The target is a DUF952 domain-containing protein.

Target sequence: MIRKLLEIDLLFTLIRKEDWKAFSESGIFEPDSLEEQGYIQCFLGSQIQEAANSFFSKENDLLLIVIDPLRLQVPIKHEKEGDQTYPNVYGSFSIDAIIDRIVLRKGKKGDFSVKVKHFD

Starting minibinder sequence: MRRVETYRNPYNGEPIEVVVRTYRTEEGRRIYLFVLDDSDDEGLTDEDIEEIAEKVLERILRQ

The predicted pose of the binder on its target:
Amino acid sequence: MIRKLLEIDLLFTLIRKEDWKAFSESGIFEPDSLEEQGYIQCFLGSQIQEAANSFFSKENDLLLIVIDPLRLQVPIKHEKEGDQTYPNVYGSFSIDAIIDRIVLRKGKKGDFSVKVKHFD
Amino acid sequence: MRRVETYRNPYNGEPIEVVVRTYRTEEGRRIYLFVLDDSDDEGLTDEDIEEIAEKVLERILRQ
Repeated sequence: MIRKLLEIDLLFTLIRKEDWKAFSESGIFEPDSLEEQGYIQCFLGSQIQEAANSFFSKENDLLLIVIDPLRLQVPIKHEKEGDQTYPNVYGSFSIDAIIDRIVLRKGKKGDFSVKVKHFD
Repeated sequence: MRRVETYRNPYNGEPIEVVVRTYRTEEGRRIYLFVLDDSDDEGLTDEDIEEIAEKVLERILRQ
């Protein structure tokens, strides 16, 4: 039997829509949080909704950044913060690792609603 | 496959946007569904989300 490799899920992070332009022009994803705390906080698909509402509650729109971790050349560390364990990316990276961008908008009740499912 | 599908909220009939993306992985293709529900009073349960995802997936695979 061929052993399946551990399935690598995509990583996600959230930025303000206005912040993308600078990264697209430089070719490097380097949000201010990287300089401020030394890593880029990322999320698994199941963590996106709570993260958007907890960390970005004042924003009306967000950009969901879809990251292929196989294209990263910097460490990913799964680190506990409160009750959650987040995949933190320890360095800037080429926007070639960003394979999609999805706009999230607050719903009528004033929060973000996004559920992620995948099928092989 | 990059598309947006619309599904109706079963409780209030409001449209639910489902963003469909297909990404290539080491193991083949993987279909991701991002279910975006902006209803104000009719929250979807996890079971509702699963049903929506399955229905949308069936629609995609029939093509």

Every structure and every verdict on binding here comes from a computed prediction, not a measurement.

Q: The first candidate swaps V19R in the binder's second strand, where valine only grazes target I102. What happens?

A: The swap is predicted to strengthen binding greatly, and this candidate becomes the running best. R19 hydrogen-bonds to the backbone of target V103, though it lies near the like-charged target R105. The binder shifts: its R30 replaces I31 as backbone partner of target F119, and its R29 takes over the salt bridge to target D120. The gain may owe more to this new strand alignment than to arginine's own contacts.

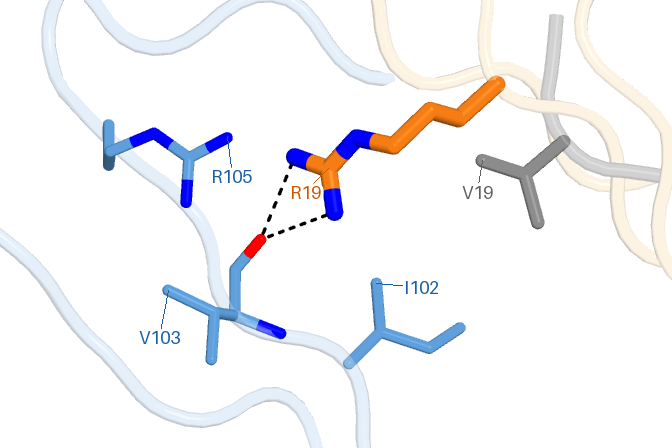
V19R beside target I102, V103 and R105, with the old side chain gray, the new one orange and target residues blue. In every panel, a dashed line is a polar contact in that particular model; the description keeps to bonds found in a majority of the models.

Q: Binder loop residue D37 has no stable target contact in the running best. How does D37W fare?

A: It is predicted to weaken binding and is dropped. W37 pairs backbones with target S113 and lies against S113, V114 and K115. The binder moves, however, losing its R19 bond to target V103 and its R29 bridge to target D120, which may outweigh the added packing.

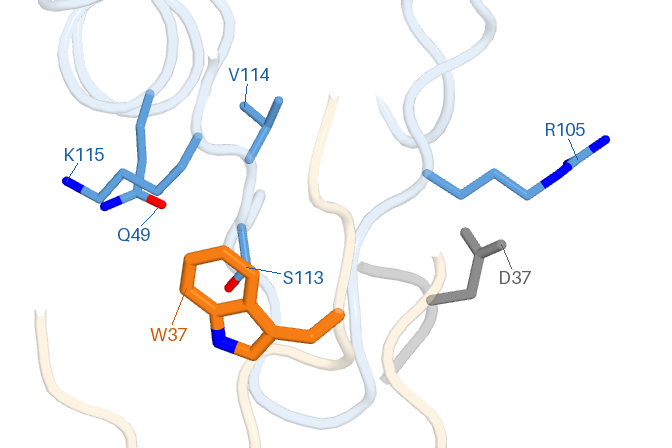
D37W with target Q49, R105, S113, V114 and K115.

Q: R29, in the binder's third strand, forms a salt bridge with target D120. What does R29N do?

A: Predicted binding diminishes sharply, so R29 stays. N29 scarcely reaches target F119 and D120, and the binder slips back to pairing its I31 with target F119. A short, neutral side chain probably cannot anchor the newer alignment.

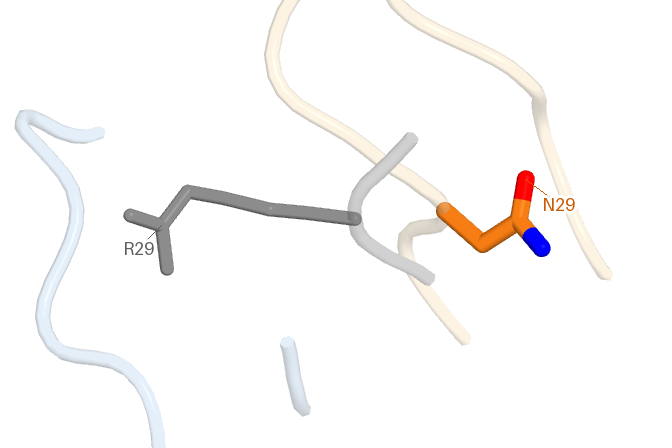
R29N, with the old binder laid onto the new pose.

Q: Binder F34, also in the third strand, pairs backbones with target K115 and rests against K115 and K117. What follows from F34D?

A: The swap is predicted to be severely damaging and is discarded. The complex cannot be modelled reliably, so its contacts are unknown. Although aspartate complements lysine's charge, it plausibly loses the ring's packing along the lysines' hydrocarbon stems, and it is a poor strand former.

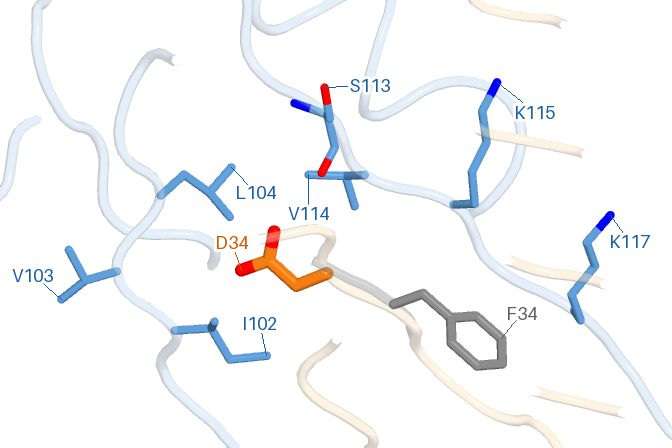
F34D laid onto the earlier design's pose, with target residues including K115 and K117.

Q: The binder's third-strand I31 sits against target L10 and H118. What is the effect of I31T?

A: A large loss of binding is predicted, and I31 remains. T31 makes a backbone bond to target F119 in a shifted pose, without the former packing. Threonine keeps isoleucine's branched shape but is probably too small and polar for this patch.

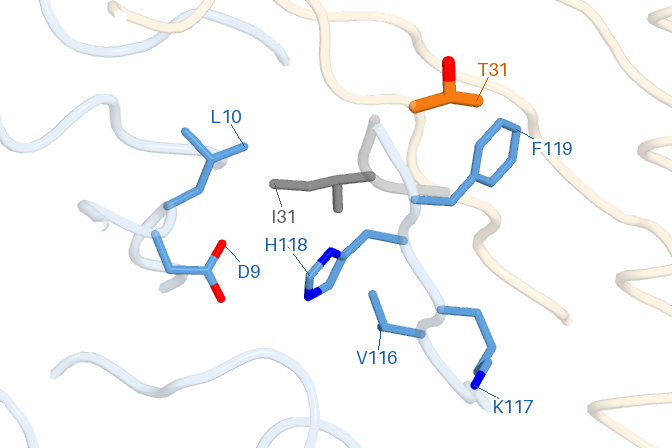
I31T among target residues including L10, H118 and F119.

Q: R29I puts a hydrophobic side chain at the binder strand position that bridges to target D120. How does it compare?

A: It is predicted to weaken binding greatly, leaving the running best unchanged. I29 only brushes target F119 and D120, and binder R30 picks up D120 as the pose moves. Isoleucine suits strands, so the missing charge and reach are likelier explanations.

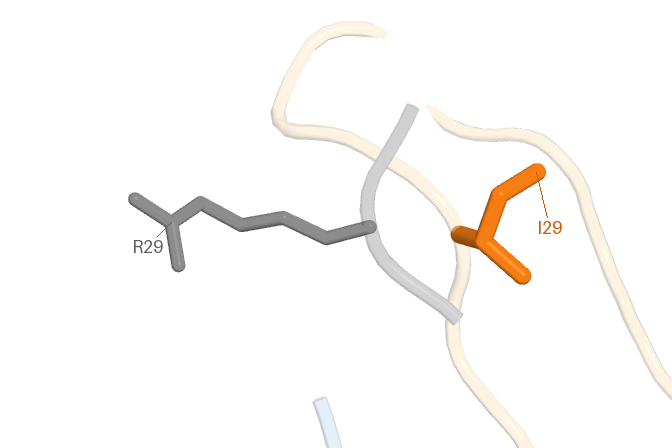
R29I, with the old binder overlaid on the new pose.

Q: F34M gives the binder a flexible, nonpolar side chain where its third-strand ring meets target K115 and K117. What is expected?

A: Binding is predicted to diminish steeply, so F34 is retained. No dependable pose emerges. Since both methionine and aspartate fare badly, the position may need a flat, rigid ring as well as hydrophobicity.

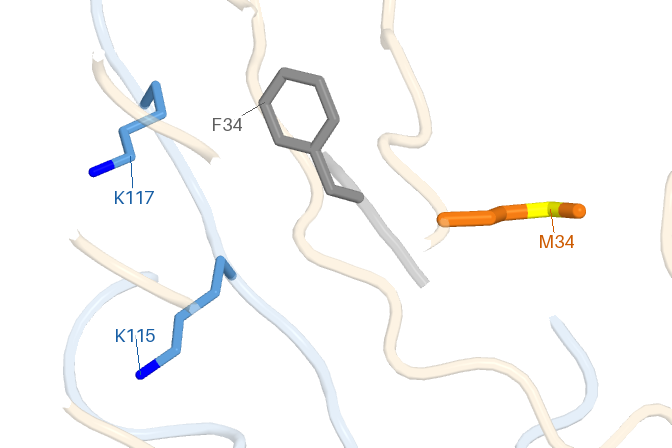
F34M laid onto the earlier design's pose, beside target K115 and K117.

Q: Binder R30, in the third strand, pairs backbones with target F119 and leans against it. What comes of R30W?

A: The swap is predicted to be tolerated, with binding about level, and is not adopted. W30 keeps the backbone bond but not the packing, while the binder's loop gains contacts with target R105 and K106. The main chain seems to matter more here than the side chain.

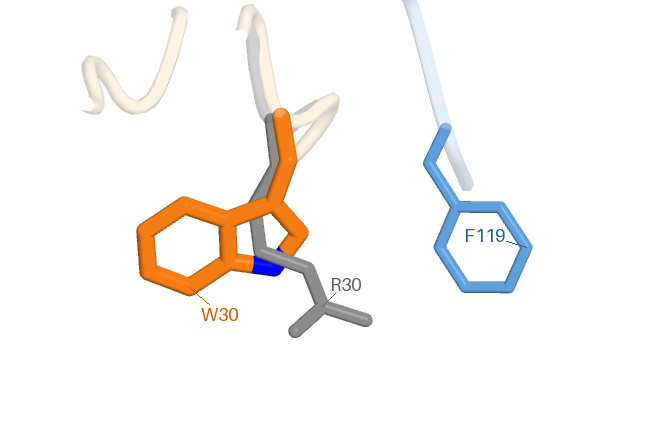
R30W next to target F119.

Q: The binder's third-strand L33 nestles against target L64, I102 and V116. How does the isomer swap L33I fare?

A: It is predicted to be highly damaging, and L33 stays. I33 makes only glancing contact with target K115 and V116, and the shifted binder loses its Y23 contact with target V66. Branching nearer the backbone probably keeps isoleucine from fitting this hydrophobic patch.

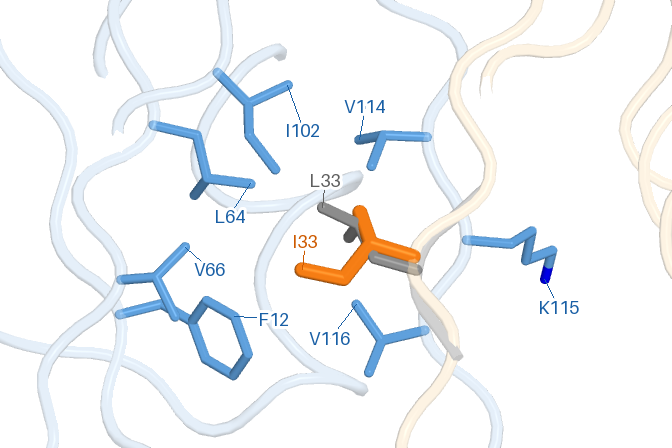
L33I with target residues including L64, V66, I102 and V116.

Q: A53, in the binder's helix, lies against target K115. What does A53K do?

A: Much weaker binding is predicted, so the candidate is set aside. K53 still touches target K115, but binder D46 loses its salt bridge to that lysine and binder I49 loses its packing there. A long, positive side chain likely crowds and repels K115.

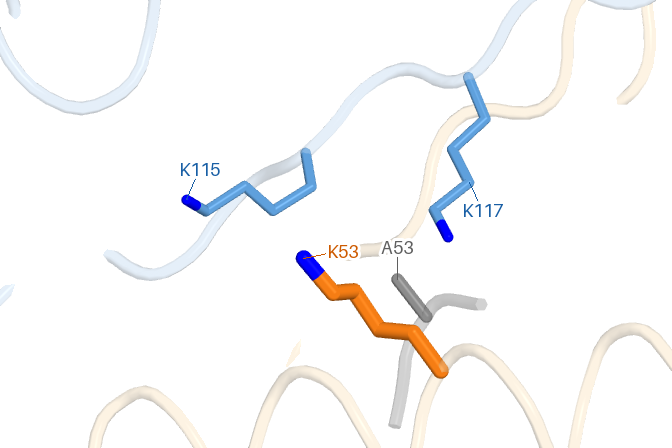
A53K facing target K115 and K117.

Q: Binder V35, in the third strand, contacts target L104. What is the result of V35E?

A: The swap is predicted to diminish binding greatly and is not kept. There is no trustworthy pose to inspect, but placing a charge against a hydrophobic leucine is a plausible cost.

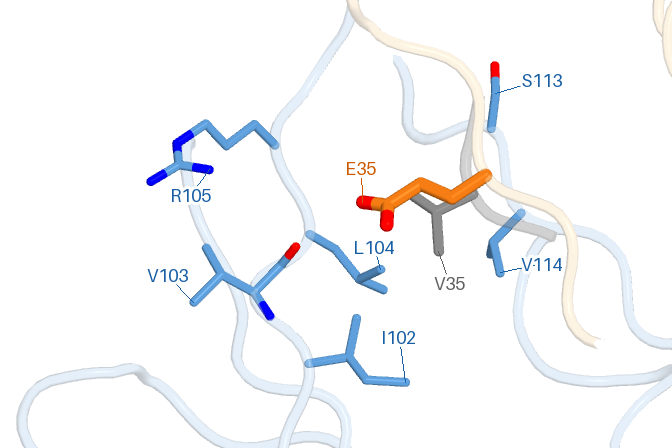
V35E near target residues including I102, L104 and V114.

Q: R29H offers histidine in place of the binder strand's arginine that pairs with target D120. How does binding respond?

A: It is predicted to weaken sharply, and the running best stands. H29 hardly meets target F119 or D120, and the pose changes. Histidine is shorter and mostly uncharged at neutral pH, so it probably cannot replace the salt bridge.

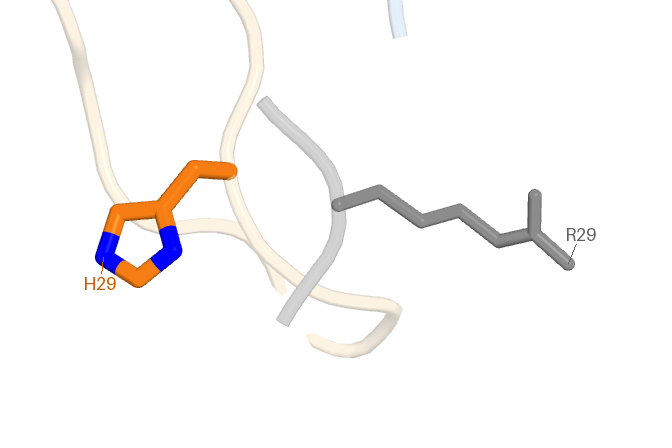
R29H, with the old binder placed on the new pose.

Q: R29F replaces the same binder arginine, the partner of target D120, with a large nonpolar ring. What happens?

A: This swap is predicted to be very damaging and is rejected. F29 merely skims target F119 and D120 as the binder moves. Asparagine, isoleucine, histidine and phenylalanine all lose the bridge, suggesting that the site needs a long, positive side chain.

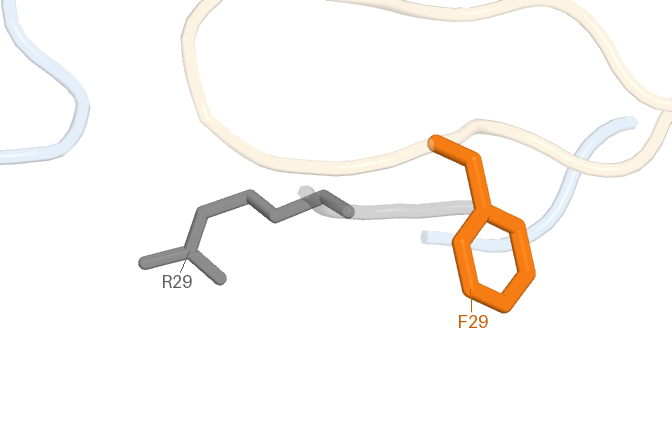
R29F, with the old binder superposed on the new pose.

Q: Y23, in the binder's second strand, covers target L10, V66, I99 and D100 and hydrogen-bonds to D100. What does Y23K bring?

A: Predicted binding falls a long way, so Y23 remains. In a shifted pose, K23 forms a salt bridge with target D68 but keeps only L10 of the old partners. The charge pair apparently cannot repay the loss of tyrosine's broad packing and hydrogen bond.

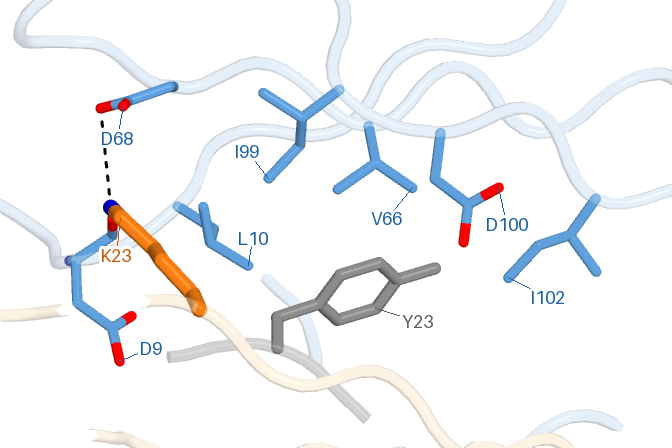
Y23K with target residues including L10, V66, D68, I99 and D100.

Q: Binder T25, further along the second strand, makes no consistent contact with the target. How does T25I turn out?

A: It is predicted to weaken binding substantially and is dropped. I25 reaches target I8 and L10, but the binder shifts, taking its I31 off target L10 and its R29 off target D120. The new isoleucine may compete for a surface that is already well used.

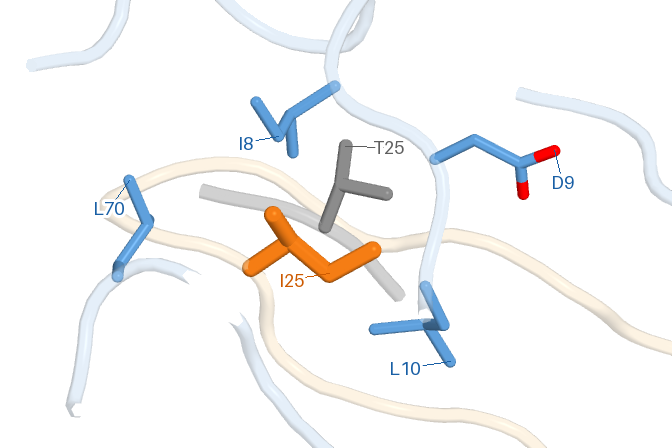
T25I beside target I8, D9, L10 and L70.

Q: The binder's second-strand R19 bonds to the backbone of target V103, close to positive target R105. What does R19Q do?

A: The swap is predicted to boost binding, and this candidate becomes the running best. Q19 only grazes target I102, while binder L36 gains packing with target S113 and binder D37 engages target R105. Removing the repulsion probably helps the loop settle. The V103 bond looks dispensable, so arginine and glutamine may both help mainly by replacing valine with a longer, polar side chain.

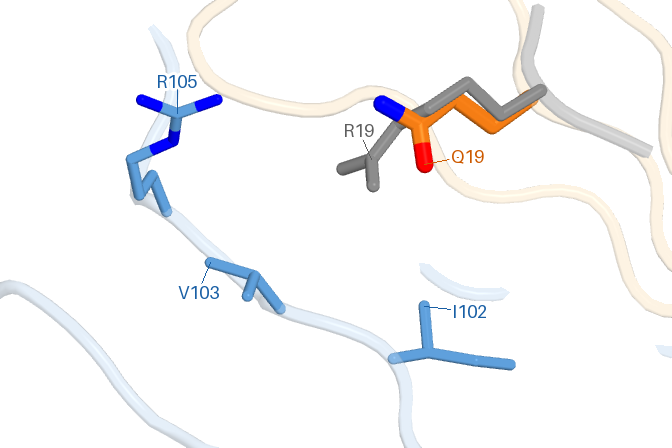
R19Q with target I102, V103 and R105.

Q: Binder loop residue E27 touches target E7, which shares its negative charge. What is the effect of E27R?

A: It is predicted to be strongly damaging, so E27 stays. R27 forms salt bridges with target E7 and D9, but the binder moves, and its I31 replaces R30 opposite target F119. The local attraction seems to pull the strand out of its favored alignment.

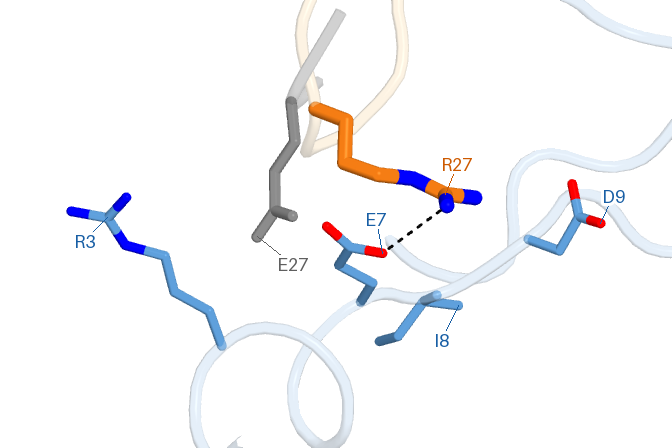
E27R near target R3, E7, I8 and D9.

Q: Binder loop residue D41 rests against target G107 and K109 and hydrogen-bonds to the target backbone at K108 and K109, near like-charged target D111. How does D41M fare?

A: Binding is predicted to diminish markedly, and D41 is retained. M41 has only faint contact with target K109 and S113, and binder D37 and D38 lose bonds to target R105. Aspartate probably pins the loops together through hydrogen bonds that methionine's side chain cannot replace.

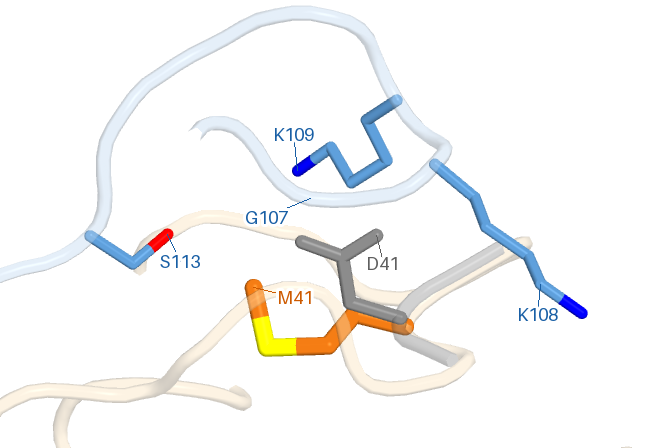
D41M with target G107, K108, K109 and S113.

The best design overall differs from the start only by V19Q, reached through V19R and then R19Q. It is predicted to bind far more strongly, with a confidently modelled interface.

Final sequence: MRRVETYRNPYNGEPIEVQVRTYRTEEGRRIYLFVLDDSDDEGLTDEDIEEIAEKVLERILRQ

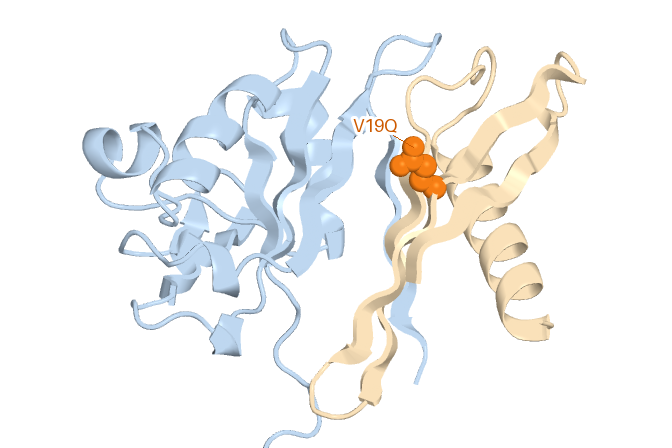
The whole final complex, with the target pale blue, the binder pale orange and the changed side chain, Q19, as orange spheres.

The predictions favor a binder whose third strand runs along the target's last strand, with binder R30, Y32, F34 and L36 pairing backbones with target F119, K117, K115 and S113. Position 30 tolerates tryptophan, but its neighbors are more selective. The favored binder side chains are arginine at 29 for target D120, isoleucine at 31 for target L10 and H118, an aromatic ring at 34 for the target lysines, and nonpolar valine at 35 for target L104. Leucine is preferred to isoleucine at 33, although its packing is not evident in the final model.

Around that strand, the predictions favor binder tyrosine at 23 over target L10, V66, I99 and D100, neutral glutamine at 19, and aspartate at 41 for the target's loop backbone. In the binder's helix, small A53 and acidic D46, E50 and E54 complement target K115 and K117. The predictions argue against positive charge at binder positions 19 and 53, charged residues on the packing surfaces, and new contacts at 25, 27 or 37 that come at the price of moving the binder off its established ones.